Side-chain swaps in a nanobody against a DUF1127 protein

The target is a DUF1127 domain-containing protein from Rhodobacterales: MAYYTQSHVASSSLIERALATTAQFLDKAAQRYAKHRVYRETYNELAALGDRDLNDLGLSRAMIRGLALEAAEKFAET

The starting nanobody, numbered sequentially along its chain, is: QVQLVESGGGLVQAGGSLRLSCAASRRTGDILFMAWFRQAPGKEREFVAKIFSVSGTETYGDSVKGRFTISRDKGKNTVYLQMDSLKPEDTAVYYCAALVLGETGGRVTLKAYWGQGTQVTVSS

Computed backbone of the complex, before any changes:
Amino acid sequence: MAYYTQSHVASSSLIERALATTAQFLDKAAQRYAKHRVYRETYNELAALGDRDLNDLGLSRAMIRGLALEAAEKFAET
Amino acid sequence: QVQLVESGGGLVQAGGSLRLSCAASRRTGDILFMAWFRQAPGKEREFVAKIFSVSGTETYGDSVKGRFTISRDKGKNTVYLQMDSLKPEDTAVYYCAALVLGETGGRVTLKAYWGQGTQVTVSS
Repeated sequence: MAYYTQSHVASSSLIERALATTAQFLDKAAQRYAKHRVYRETYNELAALGDRDLNDLGLSRAMIRGLALEAAEKFAET
Repeated sequence: QVQLVESGGGLVQAGGSLRLSCAASRRTGDILFMAWFRQAPGKEREFVAKIFSVSGTETYGDSVKGRFTISRDKGKNTVYLQMDSLKPEDTAVYYCAALVLGETGGRVTLKAYWGQGTQVTVSS
């Protein structure tokens, strides 16, 4: 009696856990890709500004990388 | 979409202190940094200080280093500018600014928002 229930439940649980683990991995990979996209796009947008435009924002060219990293981290938190 | 409200300006004697506040409206946590600028009559707007939202890194203009301190109230999108050892040359309208990260059409956008300004007058 119990052997069908116990055996069947154990098999289903392992399959369900394997599927959940795969889904979590794909979700984390997508999040990492999106974070890298935000970094690249923010960097490129800031790098395209002239020196006057950067100065109007209180930035120098040396700050662009740091700000792009901040943007990527901020995006990932949301 | 982001509204910035400055407060704390006024008249103070040279050598005195003032503390400015800037509150961002109840909006997103998309603000990358908040900053202070100032503009005296007949002069170009001058960078004063900024603070990055994630790292908390502070940057100052050369004319205010060692006298002014920027700080923030984490979680409220409010920044402060503590101004010590004030000089008549610090007389200006002080503006709060925020650089905000957004997306338009699936691409990252950056937009600056500015407050209305608060007058600081330092008498000799």

All structures and binding outcomes here are computational predictions, and none has been measured.

What happens when the nanobody's CDR2 takes the swap Phe52Leu? Computed binding goes up sharply, and the variant becomes the incumbent, the design that the next swap builds on. Both side chains lie against the target's Glu70, but with leucine in place, the neighboring binder residue Ser53 gains a backbone hydrogen bond to that glutamate. The smaller side chain may let the loop settle more snugly around it.

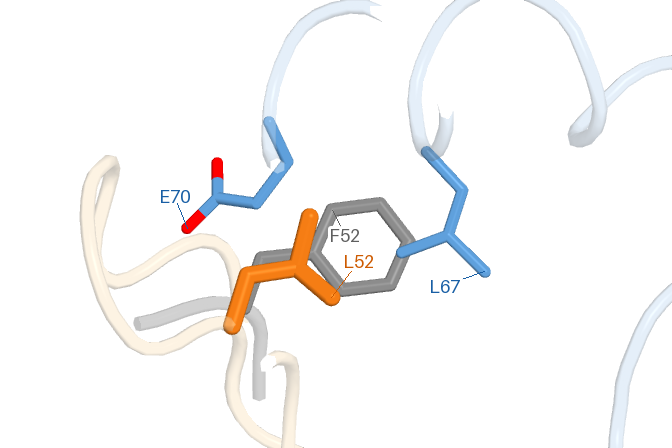
Phe52Leu, with the old side chain in gray, the new one in orange, and the target's Leu67 and Glu70 in blue. The close-ups each come from a single predicted structure, whose polar contacts are dashed; the text counts only contacts that most of the models share.

How does Thr57Ile, further along CDR2, fare? The predicted effect is positive, and the swap is kept. Neither threonine nor the more hydrophobic isoleucine holds a steady contact with the target, so the contacts do not explain the gain.

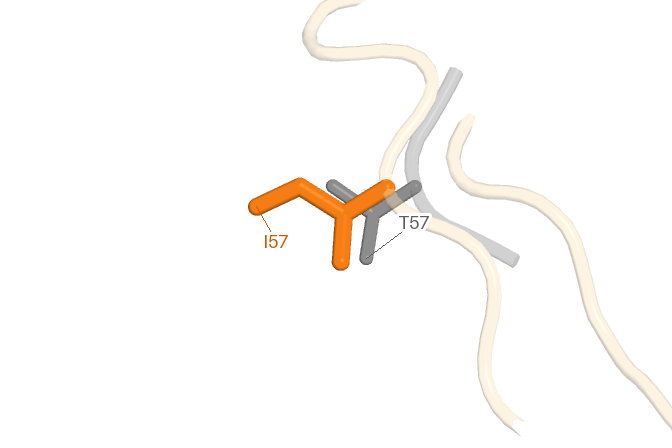
Thr57Ile, with no target residue near enough to draw.

What does Leu32Phe do in CDR1? It is predicted to impair binding severely, and the incumbent stays. Leucine nestles against Leu67, Ala71 and Lys74 on a target helix, whereas the variant cannot be placed on the target with confidence. A broad, rigid ring is probably a poor fit for that space.

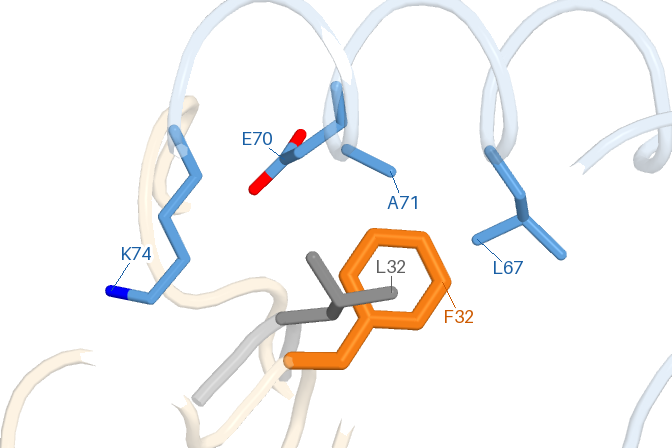
Leu32Phe beside the target's Leu67, Glu70, Ala71 and Lys74.

What about Asp30Phe in the same loop? Computed binding goes down steeply, so aspartate remains. Phenylalanine keeps the contact with the target's Lys74 and also reaches Thr78, but the binder's Leu32 loses touch with Lys74. Removing a negative charge beside that lysine, and disturbing Leu32, may cost more than the added contact returns.

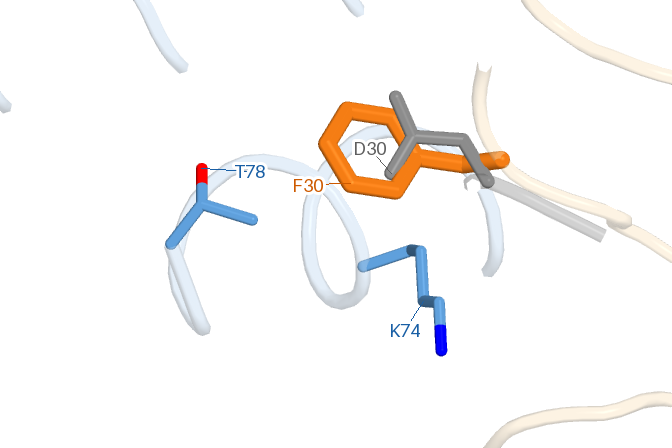
Asp30Phe with the target's Lys74 and Thr78.

How does CDR3 respond to Lys111Pro? The swap is predicted to improve binding and joins the incumbent. Neither residue has a lasting target contact, yet others appear elsewhere: the binder's Leu101 now meets the target's Val38 and Phe75, and the binder's Leu32 meets the target's Glu70. Proline restricts the backbone, so it may hold CDR3 in a shape that seats these leucines better.

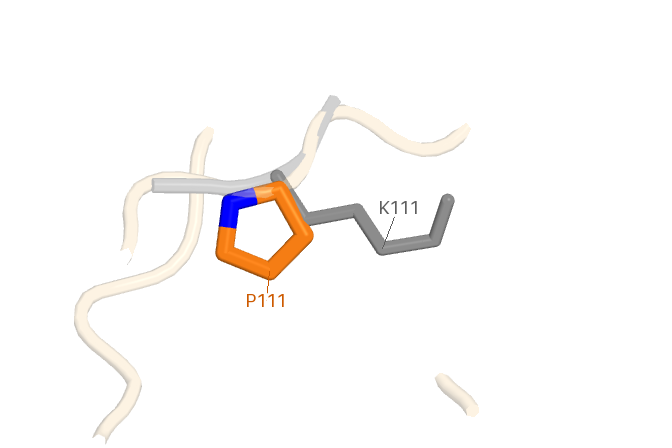
Lys111Pro, with no target residue close enough to show.

What comes of Leu101Phe, also in CDR3? The predicted effect is strongly negative, and the swap is dropped. Leucine spans the target's Val38, Ala71 and Phe75, while phenylalanine retains only Val38. The binder's Phe33 gains contact with the target's Leu59, but its Val108 loses the target's Val38, and its Glu103 comes close to the target's like-charged Glu41. The ring seems to push the loop out of position.

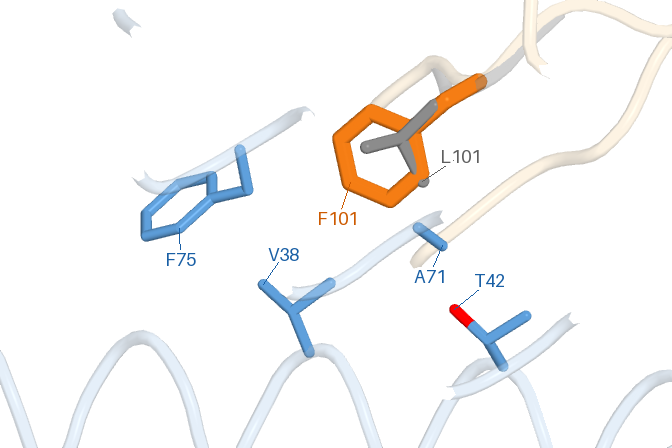
Leu101Phe among the target's Val38, Thr42, Ala71 and Phe75.

What does Asp30Phe do now that the incumbent carries Pro111? Computed binding again goes down a long way, and aspartate is retained. Position 30 touches the target's Lys74 either way, but the binder's Leu32 and Leu101 lose their recent contacts with the target's Glu70 and Phe75, respectively. The same result in both backgrounds suggests that a small acidic residue suits this spot better than a ring.

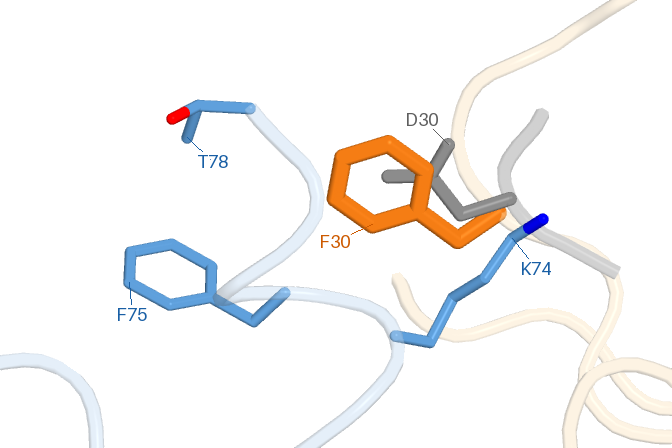
Asp30Phe with the target's Lys74, Phe75 and Thr78.

What follows from Ile31Gly, which removes a CDR1 side chain? It is predicted to impair binding, and the incumbent stands. Both residues only graze the target's Lys74. Further off, the binder's Lys50 loses its hydrogen bond to the backbone of the target's Gly58, while the binder's Phe33 picks up the target's Leu59. Flexible glycine may loosen the loop and shift how the nanobody sits.

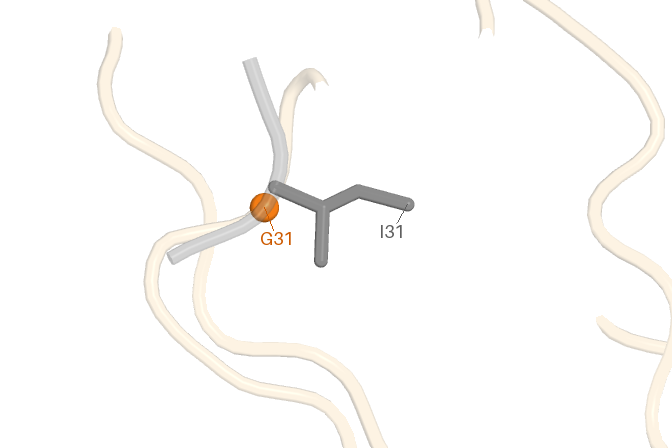
Ile31Gly, with no target residue within drawing range.

How does Leu32Tyr fare in CDR1? Its predicted effect is heavily negative, so leucine stays. In the incumbent, that leucine contacts the target's Leu67, Glu70, Ala71 and Lys74; with tyrosine, no reliable arrangement of the complex emerges. Since phenylalanine behaves the same way, the ring's bulk is a likelier cause than the hydroxyl group.

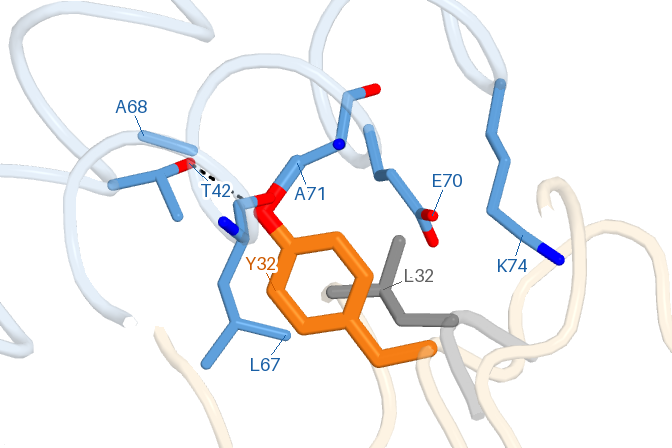
Leu32Tyr with nearby target residues, including Leu67, Glu70, Ala71 and Lys74.

What does Arg107Tyr change in CDR3? Computed binding stays about level, and the swap is not carried forward. Arginine brushes the target's Arg37 and Glu41, and tyrosine brushes only Glu41. With so little contact, trading a charge for a ring appears to matter little.

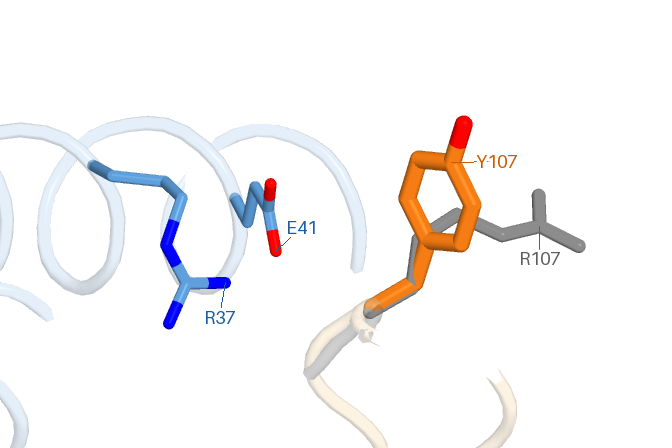
Arg107Tyr near the target's Arg37 and Glu41.

What happens with Ser53Pro in CDR2? Computed binding goes down sharply, and serine is kept. Serine's backbone hydrogen bond to the target's Glu70 gives way to a faint touch, as expected for proline, which has no backbone NH to donate. The binder gains contacts with the target's Leu59 and Leu67 but loses others with Glu73, Lys74 and Phe75. The missing bond and the shifted fit could both contribute.

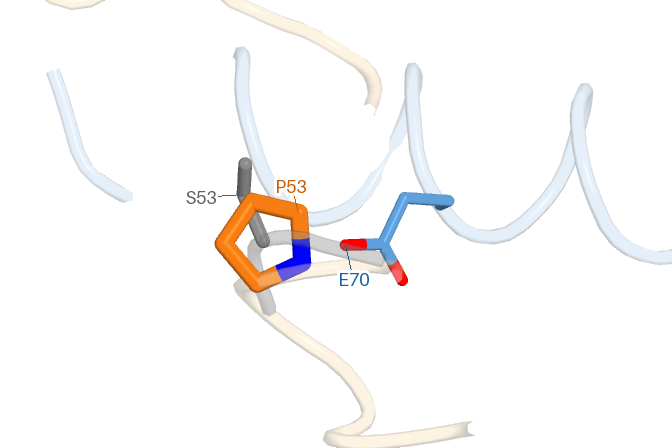
Ser53Pro beside the target's Glu70.

And what of Ser53Arg at the same position? It is predicted to impair binding greatly, leaving the incumbent unchanged. The backbone bond to the target's Glu70 survives, but arginine brings a positive charge near the target's Lys74, and the binder's Val54 loses the target's Glu73. Charge repulsion is a plausible cause, so keeping the backbone bond does not seem to be enough.

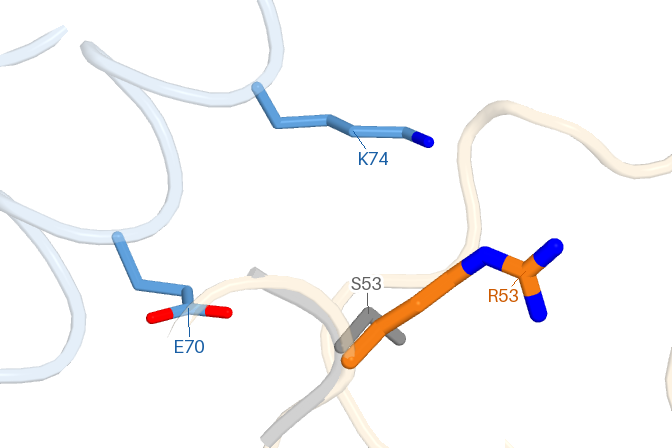
Ser53Arg with the target's Glu70 and Lys74.

How does CDR3 take Leu110Tyr? The predicted effect is large and negative, and the variant is set aside. Leucine rests against Thr42 and Leu46 on a target helix, while the tyrosine variant has no trustworthy modelled position on the target. This patch probably fits a branched aliphatic side chain and has little room for a longer, polar-tipped ring.

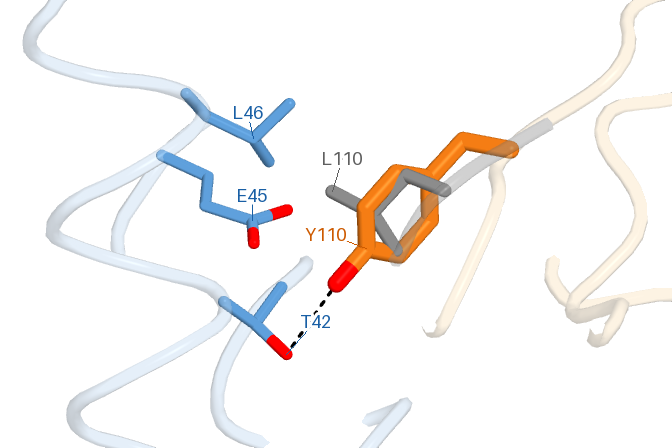
Leu110Tyr near the target's Thr42, Glu45 and Leu46.

What does Thr59Gln bring to CDR2? Predicted binding is essentially unchanged, so threonine stays. The longer glutamine lies against the target's Met63, which threonine hardly reaches. A fuller contact here does not translate into a better prediction.

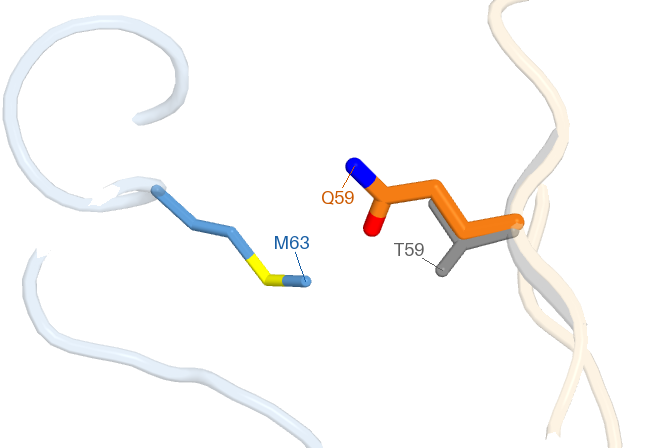
Thr59Gln beside the target's Met63.

What is the effect of Val108Arg in CDR3? Computed binding goes down, and valine remains. Valine sits against the target's Val38 and Glu41 and makes a backbone hydrogen bond to Glu41. Arginine forms a salt bridge with Glu41 and reaches the target's Glu45, but gives up Val38 and the backbone bond. The binder's Glu103 also loses its salt bridge to the target's Arg37, and its Leu32 and Leu101 lose the target's Glu70 and Phe75. The new charge pair apparently cannot repay those losses.

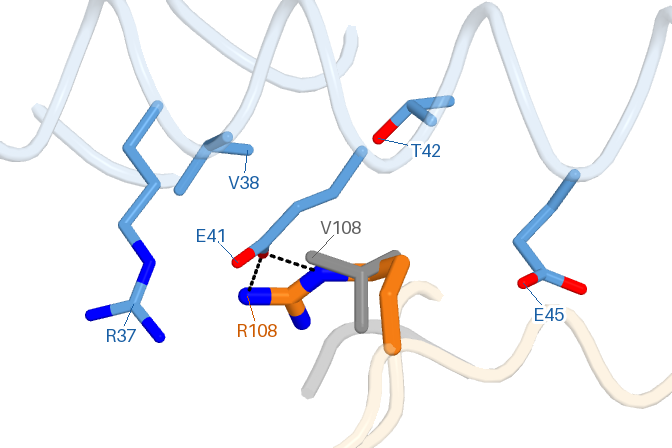
Val108Arg with nearby target residues, including Arg37, Val38, Glu41 and Glu45.

What about the opposite charge, Val108Asp? This swap is predicted to impair binding severely and is not kept. The variant yields no dependable bound structure to compare with valine's hold on the target's Val38 and Glu41. Aspartate would put a charge on a hydrophobic contact and could also repel Glu41, which may be why it fares worse than arginine.

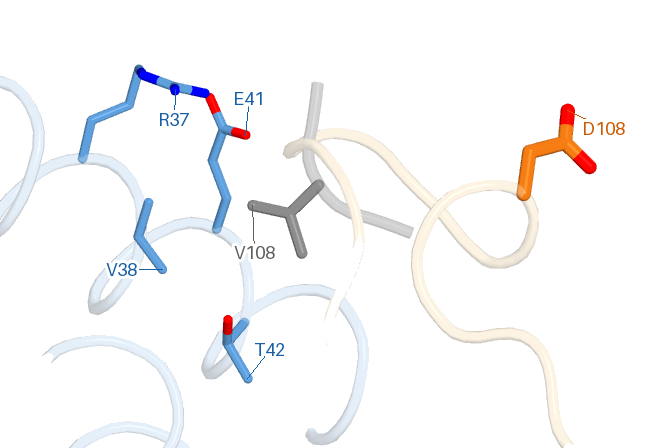
Val108Asp laid onto the earlier design's pose, with the target's Arg37, Val38, Glu41 and Thr42.

The best design overall carries Phe52Leu, Thr57Ile and Lys111Pro. Its computed binding is far better than that of the starting nanobody, and its interface is predicted with confidence.

Its sequence is: QVQLVESGGGLVQAGGSLRLSCAASRRTGDILFMAWFRQAPGKEREFVAKILSVSGIETYGDSVKGRFTISRDKGKNTVYLQMDSLKPEDTAVYYCAALVLGETGGRVTLPAYWGQGTQVTVSS

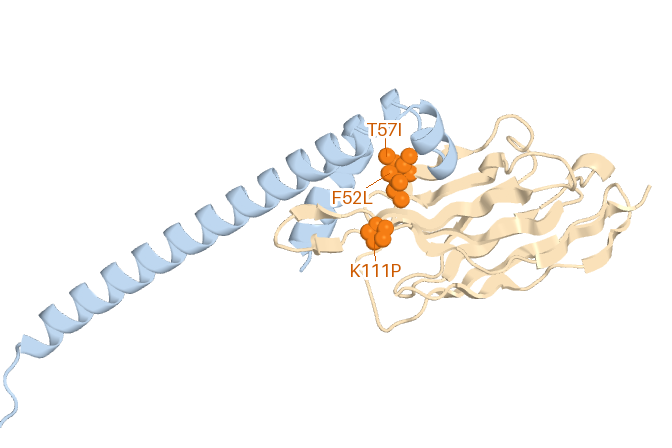
The whole final complex, with the target in pale blue, the binder in pale orange, and the side chains that differ from the start as orange spheres.

Against this target, the predictions favor branched aliphatic side chains on the helices. The binder's Leu32 covers the target's Leu67, Glu70, Ala71 and Lys74, and its Leu101 links the target's Val38 to Ala71 and Phe75. Its Val108 meets the target's Val38 and Glu41, and its Leu110 the target's Thr42 and Leu46. The binder's aromatic contacts lie elsewhere and go untested: Phe33 on the target's Leu67, and the framework's Phe37 and Phe47 around the target's Gly58.

The favored design also surrounds the target's Glu70 with backbone hydrogen bonds from binder residues 53 to 55 and a side-chain bond from Ser55, with leucine preferred to phenylalanine at 52. It places the acidic Asp30 and Glu103 by the target's Lys74 and Arg37, respectively. Isoleucine at binder position 57 and proline at 111 are favored without any steady target contact.

On the binder, the predictions argue against aromatic rings at 30, 32, 101 and 110, glycine at 31, proline or arginine at 53, and either charge at 108. They favor keeping the close aliphatic fit and the backbone hydrogen bonds over reaching for extra contacts with larger side chains.